Side-chain edits at the interface of a nanobody and an actinomycete sulfurtransferase

The target is a rhodanese-related sulfurtransferase from Actinomycetes: MTDREPNALDGLVNLRDLGGLPTEGEKTTRPGVLYRSDAPHAGDRVPEGMPQWPPKAVVDLRDTVEEEEREHPLAWSSSVHRIPVMEDLRSGAGRGTSLSLRALYEYLLDGASKRLLEVFRVAVDTEGPVLIHCAAGKDRTGVACALLMRAAGVRSDAVVADYVRTDRNMQHVLQRLDVSPVLPPGVEEAAVDELISAPAAAMEAVLARLDEHQGGAAGWLLAHGASRNEITRWQQRFLSTPE

The starting binder is a 126-residue nanobody: QVQLQESGGGLVQAGGSLTLSCAVSGLTSSLIVVGWFRQAPGKEREFVAAILVGIGFTYYTDSVKGRFTISRDNAKNTVFLQMNSLKPEDTAVYYCAADRVRDITLIPFLSQYAYWGQGTQVTVSS

Predicted complex (target, then binder):
């Protein structure tokens, strides 16, 4: 008997391993090192197809005000690092804040550098898979993952291609978040469409900003307090050996 | 128990100003969206403005930009709508609505607002 009602919402809907990605050199990224997803919930089905599950560490990028559950659902099995990348930004009173993804992503790079460095350090110092997530696994997760991938030399087009994969998952992501895409009257549809999508141009702007920095993404991390040893260890950890 | 109570409505002449208040109680999230909606007689309810209480991001429908300002009082859990340069077409019942925010990068326009006030009448005479 076939169950024709798989519950797409009974587990993570935006989960993936960032292994197998091409780099500027000859190496590819290793599977089982860096995962990304939407927020885990208590009772989620164990995902299939991951080299190792549960991850060794979890980086939760959500603001503390976004937490729905007392304990992180993976806290029983993983080291959970709560690194809220927008918390430092609350003091500025965001009156009339733009709704564009570009402005949001520039805000993350300019205002969350200390928190993004902490994310990098968890990834470097963990012996086992690291899962990075926010609520949707799109924006904060996308910027953090882009930084780490570019610091290892993952090609820009591969970073963009991974980012845009989220777009096909967004309907399920919104359903799991219990967020309706129905617009109230008076709200411009185009502005909302951008916020609920993963457009290539938004990630291309992030990568342009990182690539403009002296030394690229690795240089950005160094300028914000990473050591050259940490950059080297990240590359050794995330990149495969040539055959 | 979540309760929203609007106040500050009334009669004002065109070109005048009014401040609406929304007192929010019982909503225990540290990040909530509070929105103002309005409904003129015989028309559908429409969005006016919203604020993410906790981080202060604000949003406005086009017809009120530059005339209306949404703000909060940090001390009192009260959200305000300052309405300036009022026009007869601003005449409506104004409703405060609120919900918890589930993703701060997605949300103020997409929340189905779970909690609503009773409304306060604003009448703008010529």
């Amino acid at each position: 008997m076939t169950d024709r009602e798989p519950n797409a919402l009974d587990g993570l809907v935006n989960l993936r391993d960032l292994g197998g990605l091409p780099t500027e050199g000859e190496k590819t990224t290793r599977p089982g090192v860096l995962y990304r997803s939407d927020a885990p919930h208590a009772g989620d089905r164990v995902p299939e197809g991951m080299p190792q599950w549960p991850p060794k560490a979890v980086v939760d990028l959500r603001d503390t005000v976004e937490e729905e559950e007392r304990e992180h659902p993976l806290a029983w099995s993983s080291s959970v690092h709560r690194i809220p990348v927008m918390e430092d930004l609350r003091s500025g009173a965001g009156r009339g804040t733009s709704l564009s993804l570009r402005a949001l992503y520039e805000y993350l790079l300019d205002g969350a550098s200390k928190r993004l460095l902490e994310v990098f350090r968890v990834a470097v110092d963990t012996e086992g898979p690291v899962l990075i997530h926010c609520a949707a696994g799109k924006d904060r997760t996308g910027v953090a993952c882009a930084l780490l991938m570019r610091a290892a030399g993952v090609r820009s087009d591969a970073v963009v291609a991974d980012y845009v994969r989220t777009d096909r998952n967004m309907q399920h992501v919104l359903q799991r978040l219990d967020v309706s895409p129905v617009l109230p009257p008076g709200v411009e549809e185009a502005a909302v469409d951008e916020l609920i999508s993963a457009p290539a141009a938004a990630m291309e702007a992030v990568l342009a900003r990182l690539d403009e920095h002296q030394g690229g993404a690795a240089g950005w991390l160094l300028a914000h307090g990473a050591s050259r040893n940490e950059i080297t260890r990240w590359q050794q950890r995330f990149l495969s050996t040539p055959e | 128990q979540v309760q929203l109570q609007e106040s500050g409505g009334g009669l004002v002449q065109a070109g005048g100003s009014l401040t609406l208040s929304c007192a929010v109680s019982g909503l225990t999230s540290s990040l909530i969206v509070v929105g103002w909606f309005r409904q003129a007689p015989g028309k559908e309810r429409e969005f006016v403005a919203a604020i993410l209480v906790g981080i202060g991001f604000t949003y406005y429908t086009d017809s009120v930009k530059g005339r209306f300002t949404i703000s909060r009082d940090n001390a009192k859990n009260t959200v305000f709508l300052q309405m300036n340069s009022l026009k007869p077409e601003d005449t409506a019942v104004y409703y405060c609505a609120a919900d918890r925010v589930r993703d701060i990068t997605l949300i103020p326009f997409l929340s189905q607002y779970a909690y609503w006030g009773q409304g306060t009448q604003v009448t703008v005479s010529s």

Residues are numbered sequentially along each chain, not by an antibody scheme. The nanobody's CDR3 initially reaches target D139 and R140 and a hydrophobic surface including L99, V179, V187, V192 and I196, while CDR2 lies near target M86 and R90. All structures and changes in binding described here are computed, not measured. Each design edits the working design, the best binder so far.

The first design combines T58->L and R102->F. In CDR2, T58 hydrogen-bonds to the backbone of target G96; in CDR3, R102 forms a salt bridge with target D178, bonds to the L177 backbone and contacts V179. The predicted result is a loss of binding relative to the starting design. No reliable pose emerges. Neither new side chain can hydrogen-bond, which may explain the loss, but their effects cannot be separated.

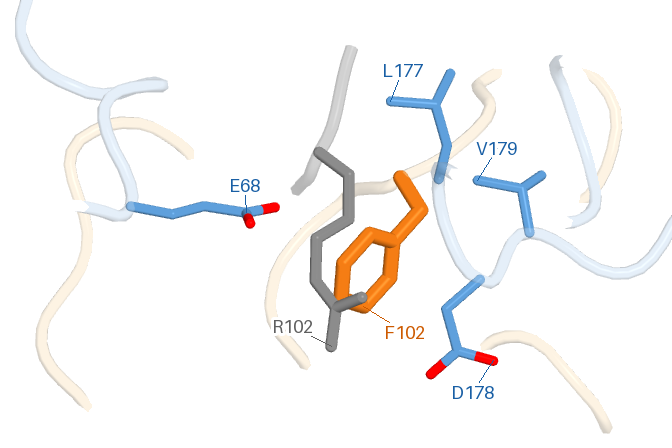
R102->F overlaid on the earlier pose near target L177, D178 and V179, with the old side chain gray, the new one orange and target residues blue. These views use one predicted model apiece and draw its polar contacts as dashes; the text counts only contacts that most of the models share.

The next design pairs L31->G, in CDR1, with L110->P, in CDR3. L31 rests against target V65, and L110 against target V179 and I196. Predicted affinity comes out far behind the working design. This variant also cannot be placed with confidence. Glycine removes a hydrophobic side chain and proline constrains the loop, so either could be responsible.

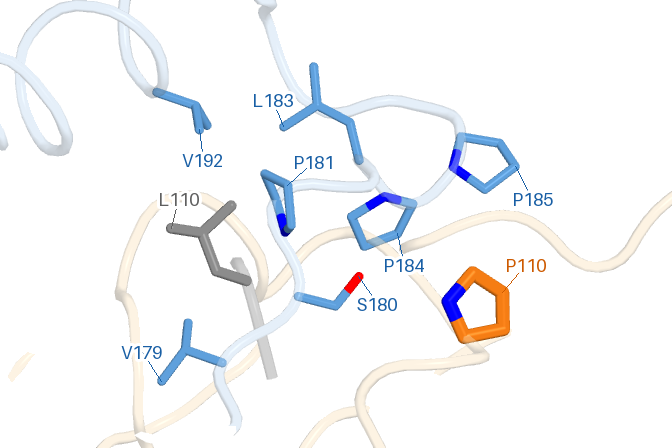
L110->P overlaid on the earlier pose near target V179, P181, L183 and V192.

I55->P and F109->I replace a CDR2 residue touching target R90 and a CDR3 residue touching target L99, V187 and V192. Together they make the modelled interaction much stronger, and both are carried forward. The pose shifts: P55 meets target Y107 and forms backbone hydrogen bonds with G94 and R95, while I109 keeps only V192. Binder L31 moves from target V65 to M86, and framework E44 and E46 reach target P185. The gain may come from this overall reseating, and neither edit can be credited alone.

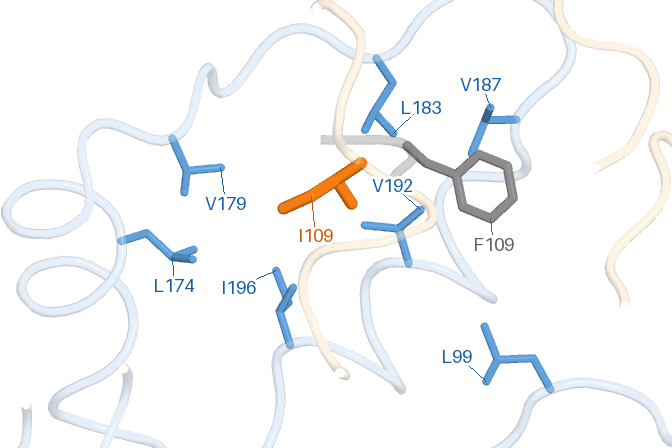
F109->I among target L99, V179, V187 and V192.

T105->S alters a CDR3 residue that now only grazes target L101, K138, D139, L195 and I196. The variant is predicted to bind about as tightly as the working design and is not kept. Serine hydrogen-bonds to target D139 and the L195 backbone. Such bonds may do little more than replace those with water.

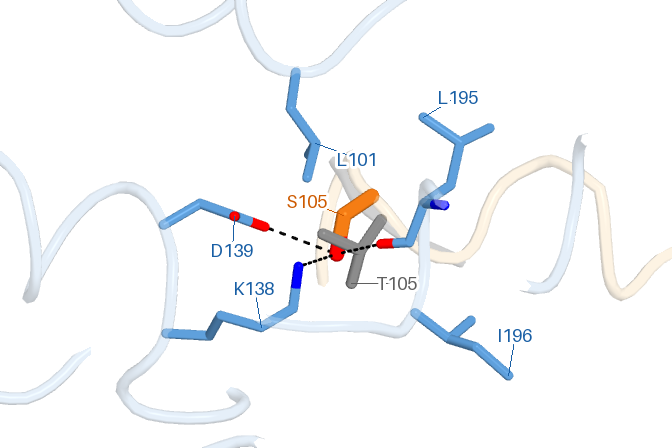
T105->S beside target K138, D139, L195 and I196.

P108->L changes a CDR3 proline that contacts only target L99. The variant is expected to gain affinity and becomes the working design. Leucine retains target L99 and adds V187, A191, V192 and L195, while binder T105 settles against target I196. The longer side chain probably fills a hydrophobic hollow that proline leaves largely empty.

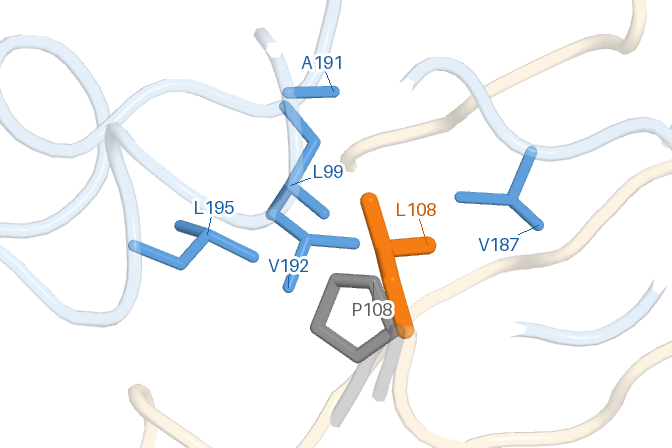
P108->L among target L99, V187, A191, V192 and L195.

R102->L and L106->F both fall in CDR3, where R102 now bonds through its backbone to target R140 and L106 touches target V179. The pair is likely neutral for predicted binding and is set aside. L102 preserves the backbone bond and meets target V65; F106 adds target L174 and L177. The arginine's charge seems dispensable in this pose, although opposing effects could cancel.

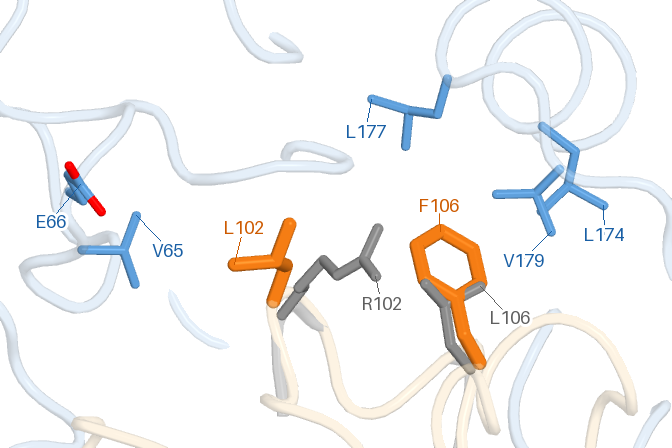
R102->L and L106->F near target V65, L174, L177 and V179.

P55->Y and T105->M replace the proline against target Y107 and the threonine that bonds to the target L195 backbone and touches I196. The computed result is a large loss relative to the working design. The pose shifts, with Y55 hydrogen-bonding to target D63 and contacting M86, L89 and R90, and M105 meeting target L104, Y105, D139 and R140. Binder F57 loses target T97 and A103. One or both larger side chains may displace the nanobody from a better fit.

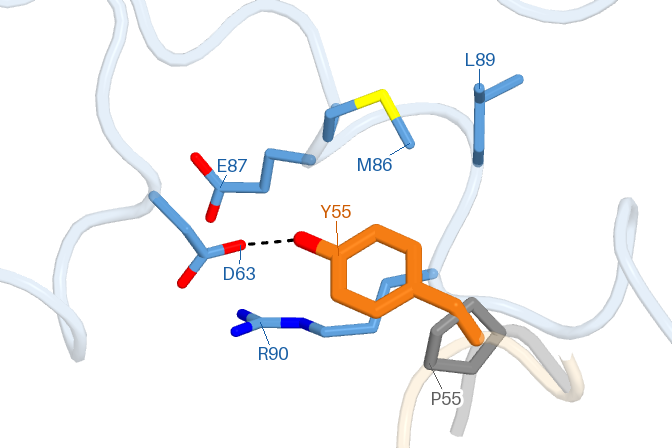
P55->Y near target D63, M86, L89 and R90, with the earlier binder overlaid on the new pose.

L31->F enlarges the residue lying against target M86. Its predicted affinity comes out even with the working design, which stays unchanged. Phenylalanine touches the same methionine and finds no further partner, suggesting that the ring is tolerated but has little extra surface to bury.

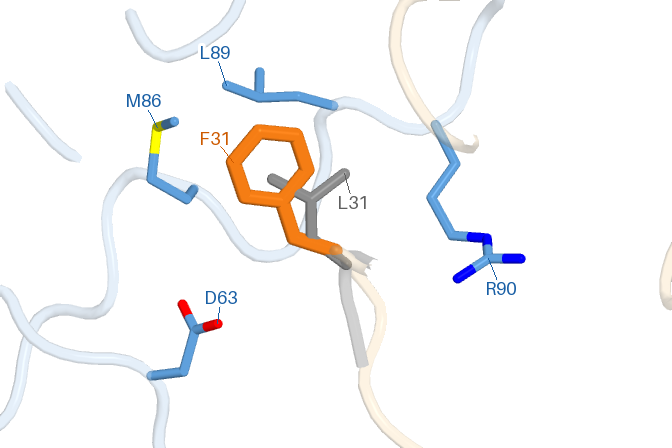
L31->F near target D63, M86, L89 and R90.

S29->Q and I104->Y change a CDR1 serine that only brushes target V65 and R90, and a CDR3 isoleucine packed against target M86, L104 and D139. They make the modelled interaction weaker. Q29 reaches target V65, and Y104 trades target D139 for R140. Binder R102 loses its backbone bond to target R140, and binder Y59 loses target V187 and E188. Tyrosine may crowd the site, though the glutamine cannot be excluded.

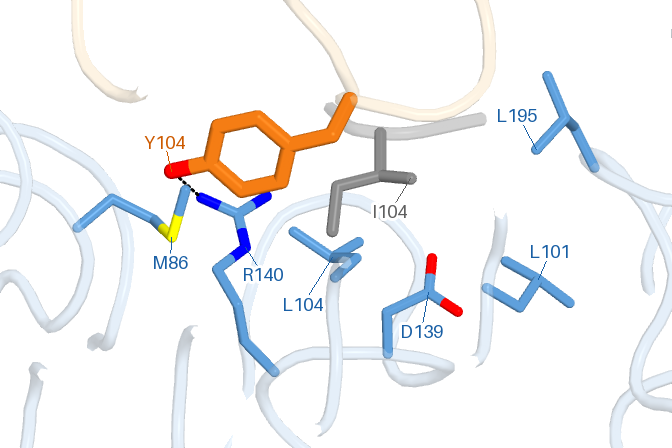
I104->Y near target M86, L104, D139 and R140.

Y59->H and L108->F act on a shared patch. Y59, in CDR2, contacts target V187 and A191 and bonds to the E188 backbone; L108 touches target L99, V187, A191, V192 and L195. The variant is predicted to be a looser binder than the working design. H59 merely skims target A191, and F108 loses target L99 and A191. Histidine appears too short and phenylalanine poorly shaped, but either could dominate.

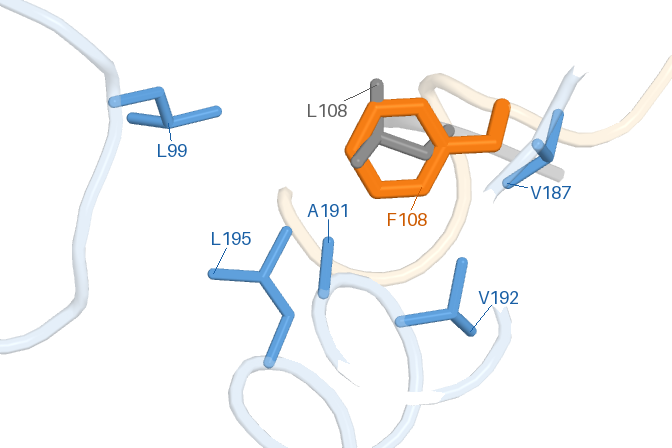
L108->F among target L99, V187, A191, V192 and L195.

L108->I swaps the same leucine, with its broad hydrophobic contacts, for an isomer. The variant is expected to lose affinity. Isoleucine retains only target V187, and binder L110 loses its hold on target V182. Since the two isomers are similarly hydrophobic, shape is the likely cause: branching next to the backbone seems to fill the hollow less well.

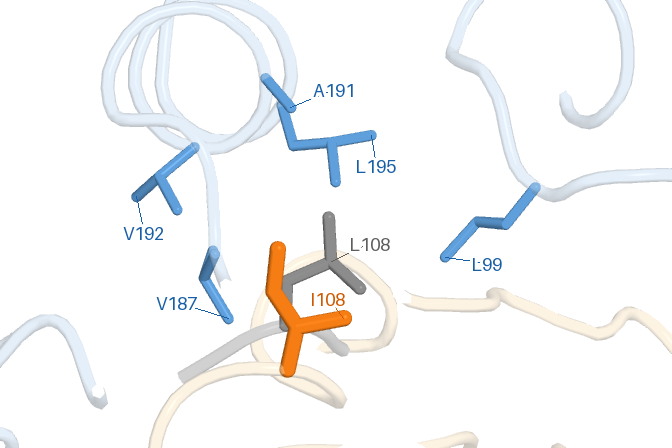
L108->I among target L99, V187, A191, V192 and L195.

T28->A and L110->V come next. T28, in CDR1, bonds through its backbone to target R90, while L110 pairs backbones with target V182 and packs against V182 and P184. The edits are likely neutral for predicted binding and are not adopted. A28 has no stable contact, but binder S29 takes over the bond to target R90. V110 keeps the leucine's contacts and adds target L183, so the preserved interactions plausibly explain the tie.

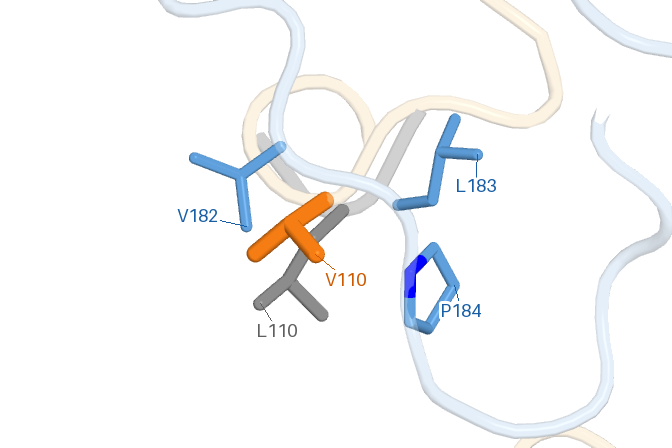
L110->V beside target V182, L183 and P184.

P55->I restores the original residue in place of the proline against target Y107. The predicted result is a loss relative to the working design. Isoleucine still touches target Y107 and forms a backbone bond with G94, so local contacts do not explain the outcome. Binder Y59 does lose target V187 and E188, suggesting that proline helps by holding CDR2 in shape.

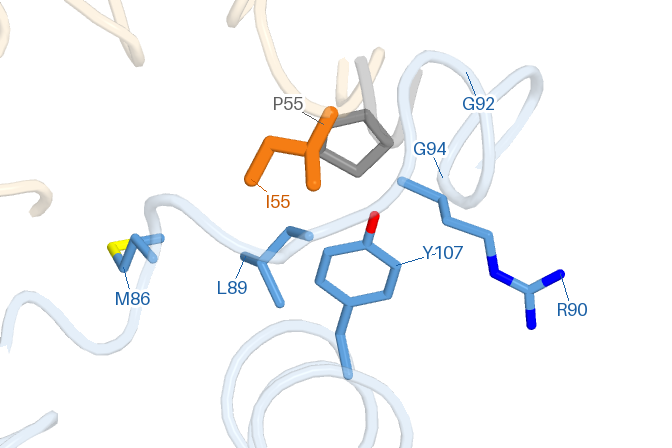
P55->I near target R90, G92, G94 and Y107.

F57->H and T105->S change a CDR2 ring lying on target T97, L99, A103, L104 and Y107, and the threonine at target L195 and I196. Predicted affinity comes out ahead of the working design, and both edits are kept. H57 retains all those partners except Y107, and S105 keeps the threonine's contacts while adding a hydrogen bond to target K138. Binder L52 gains target L99 and L104, and binder G54 pairs backbones with target G92. The smaller ring may let CDR2 settle closer. Serine alone was neutral earlier, but before P108->L, so the credit remains uncertain.

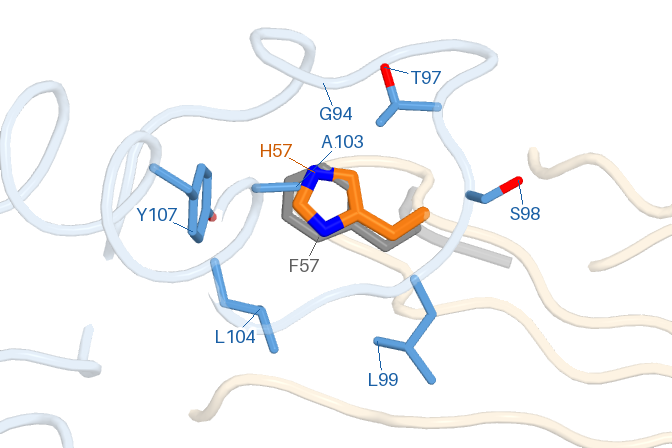
F57->H near target T97, L99, A103, L104 and Y107.

This design is the best overall, with a confidently modelled interface and far better predicted binding than the start. It carries I55->P, F57->H, T105->S, P108->L and F109->I: QVQLQESGGGLVQAGGSLTLSCAVSGLTSSLIVVGWFRQAPGKEREFVAAILVGPGHTYYTDSVKGRFTISRDNAKNTVFLQMNSLKPEDTAVYYCAADRVRDISLILILSQYAYWGQGTQVTVSS

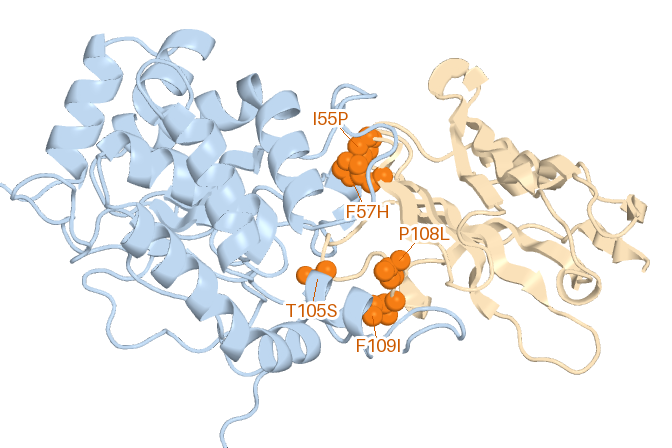
The final complex, with the target pale blue, the binder pale orange and side chains that differ from the start as orange spheres.

Against this target, the predictions favor close hydrophobic fit over bulk. The clearest preferences are leucine at binder position 108, against target L99, V187, A191 and L195, and proline at 55, beside target Y107. With less certainty, since these were changed in pairs, they favor histidine at 57, tyrosine at 59, isoleucine at 104 and 109, and a small hydroxyl-bearing residue at 105. Backbone bonds from binder 47, 58, 102 and 110 to target P185, T97 and L99, R140 and V182, respectively, support the modelled interface, as does the salt bridge from binder D103 to target R140. Binder position 31 accepts leucine or phenylalanine, and 110 appears to accept leucine or valine. The predictions disfavor isoleucine at 55 or 108, and the paired results counsel caution with glycine at 31, proline at 110 and large side chains at 55, 104, 105 and 108.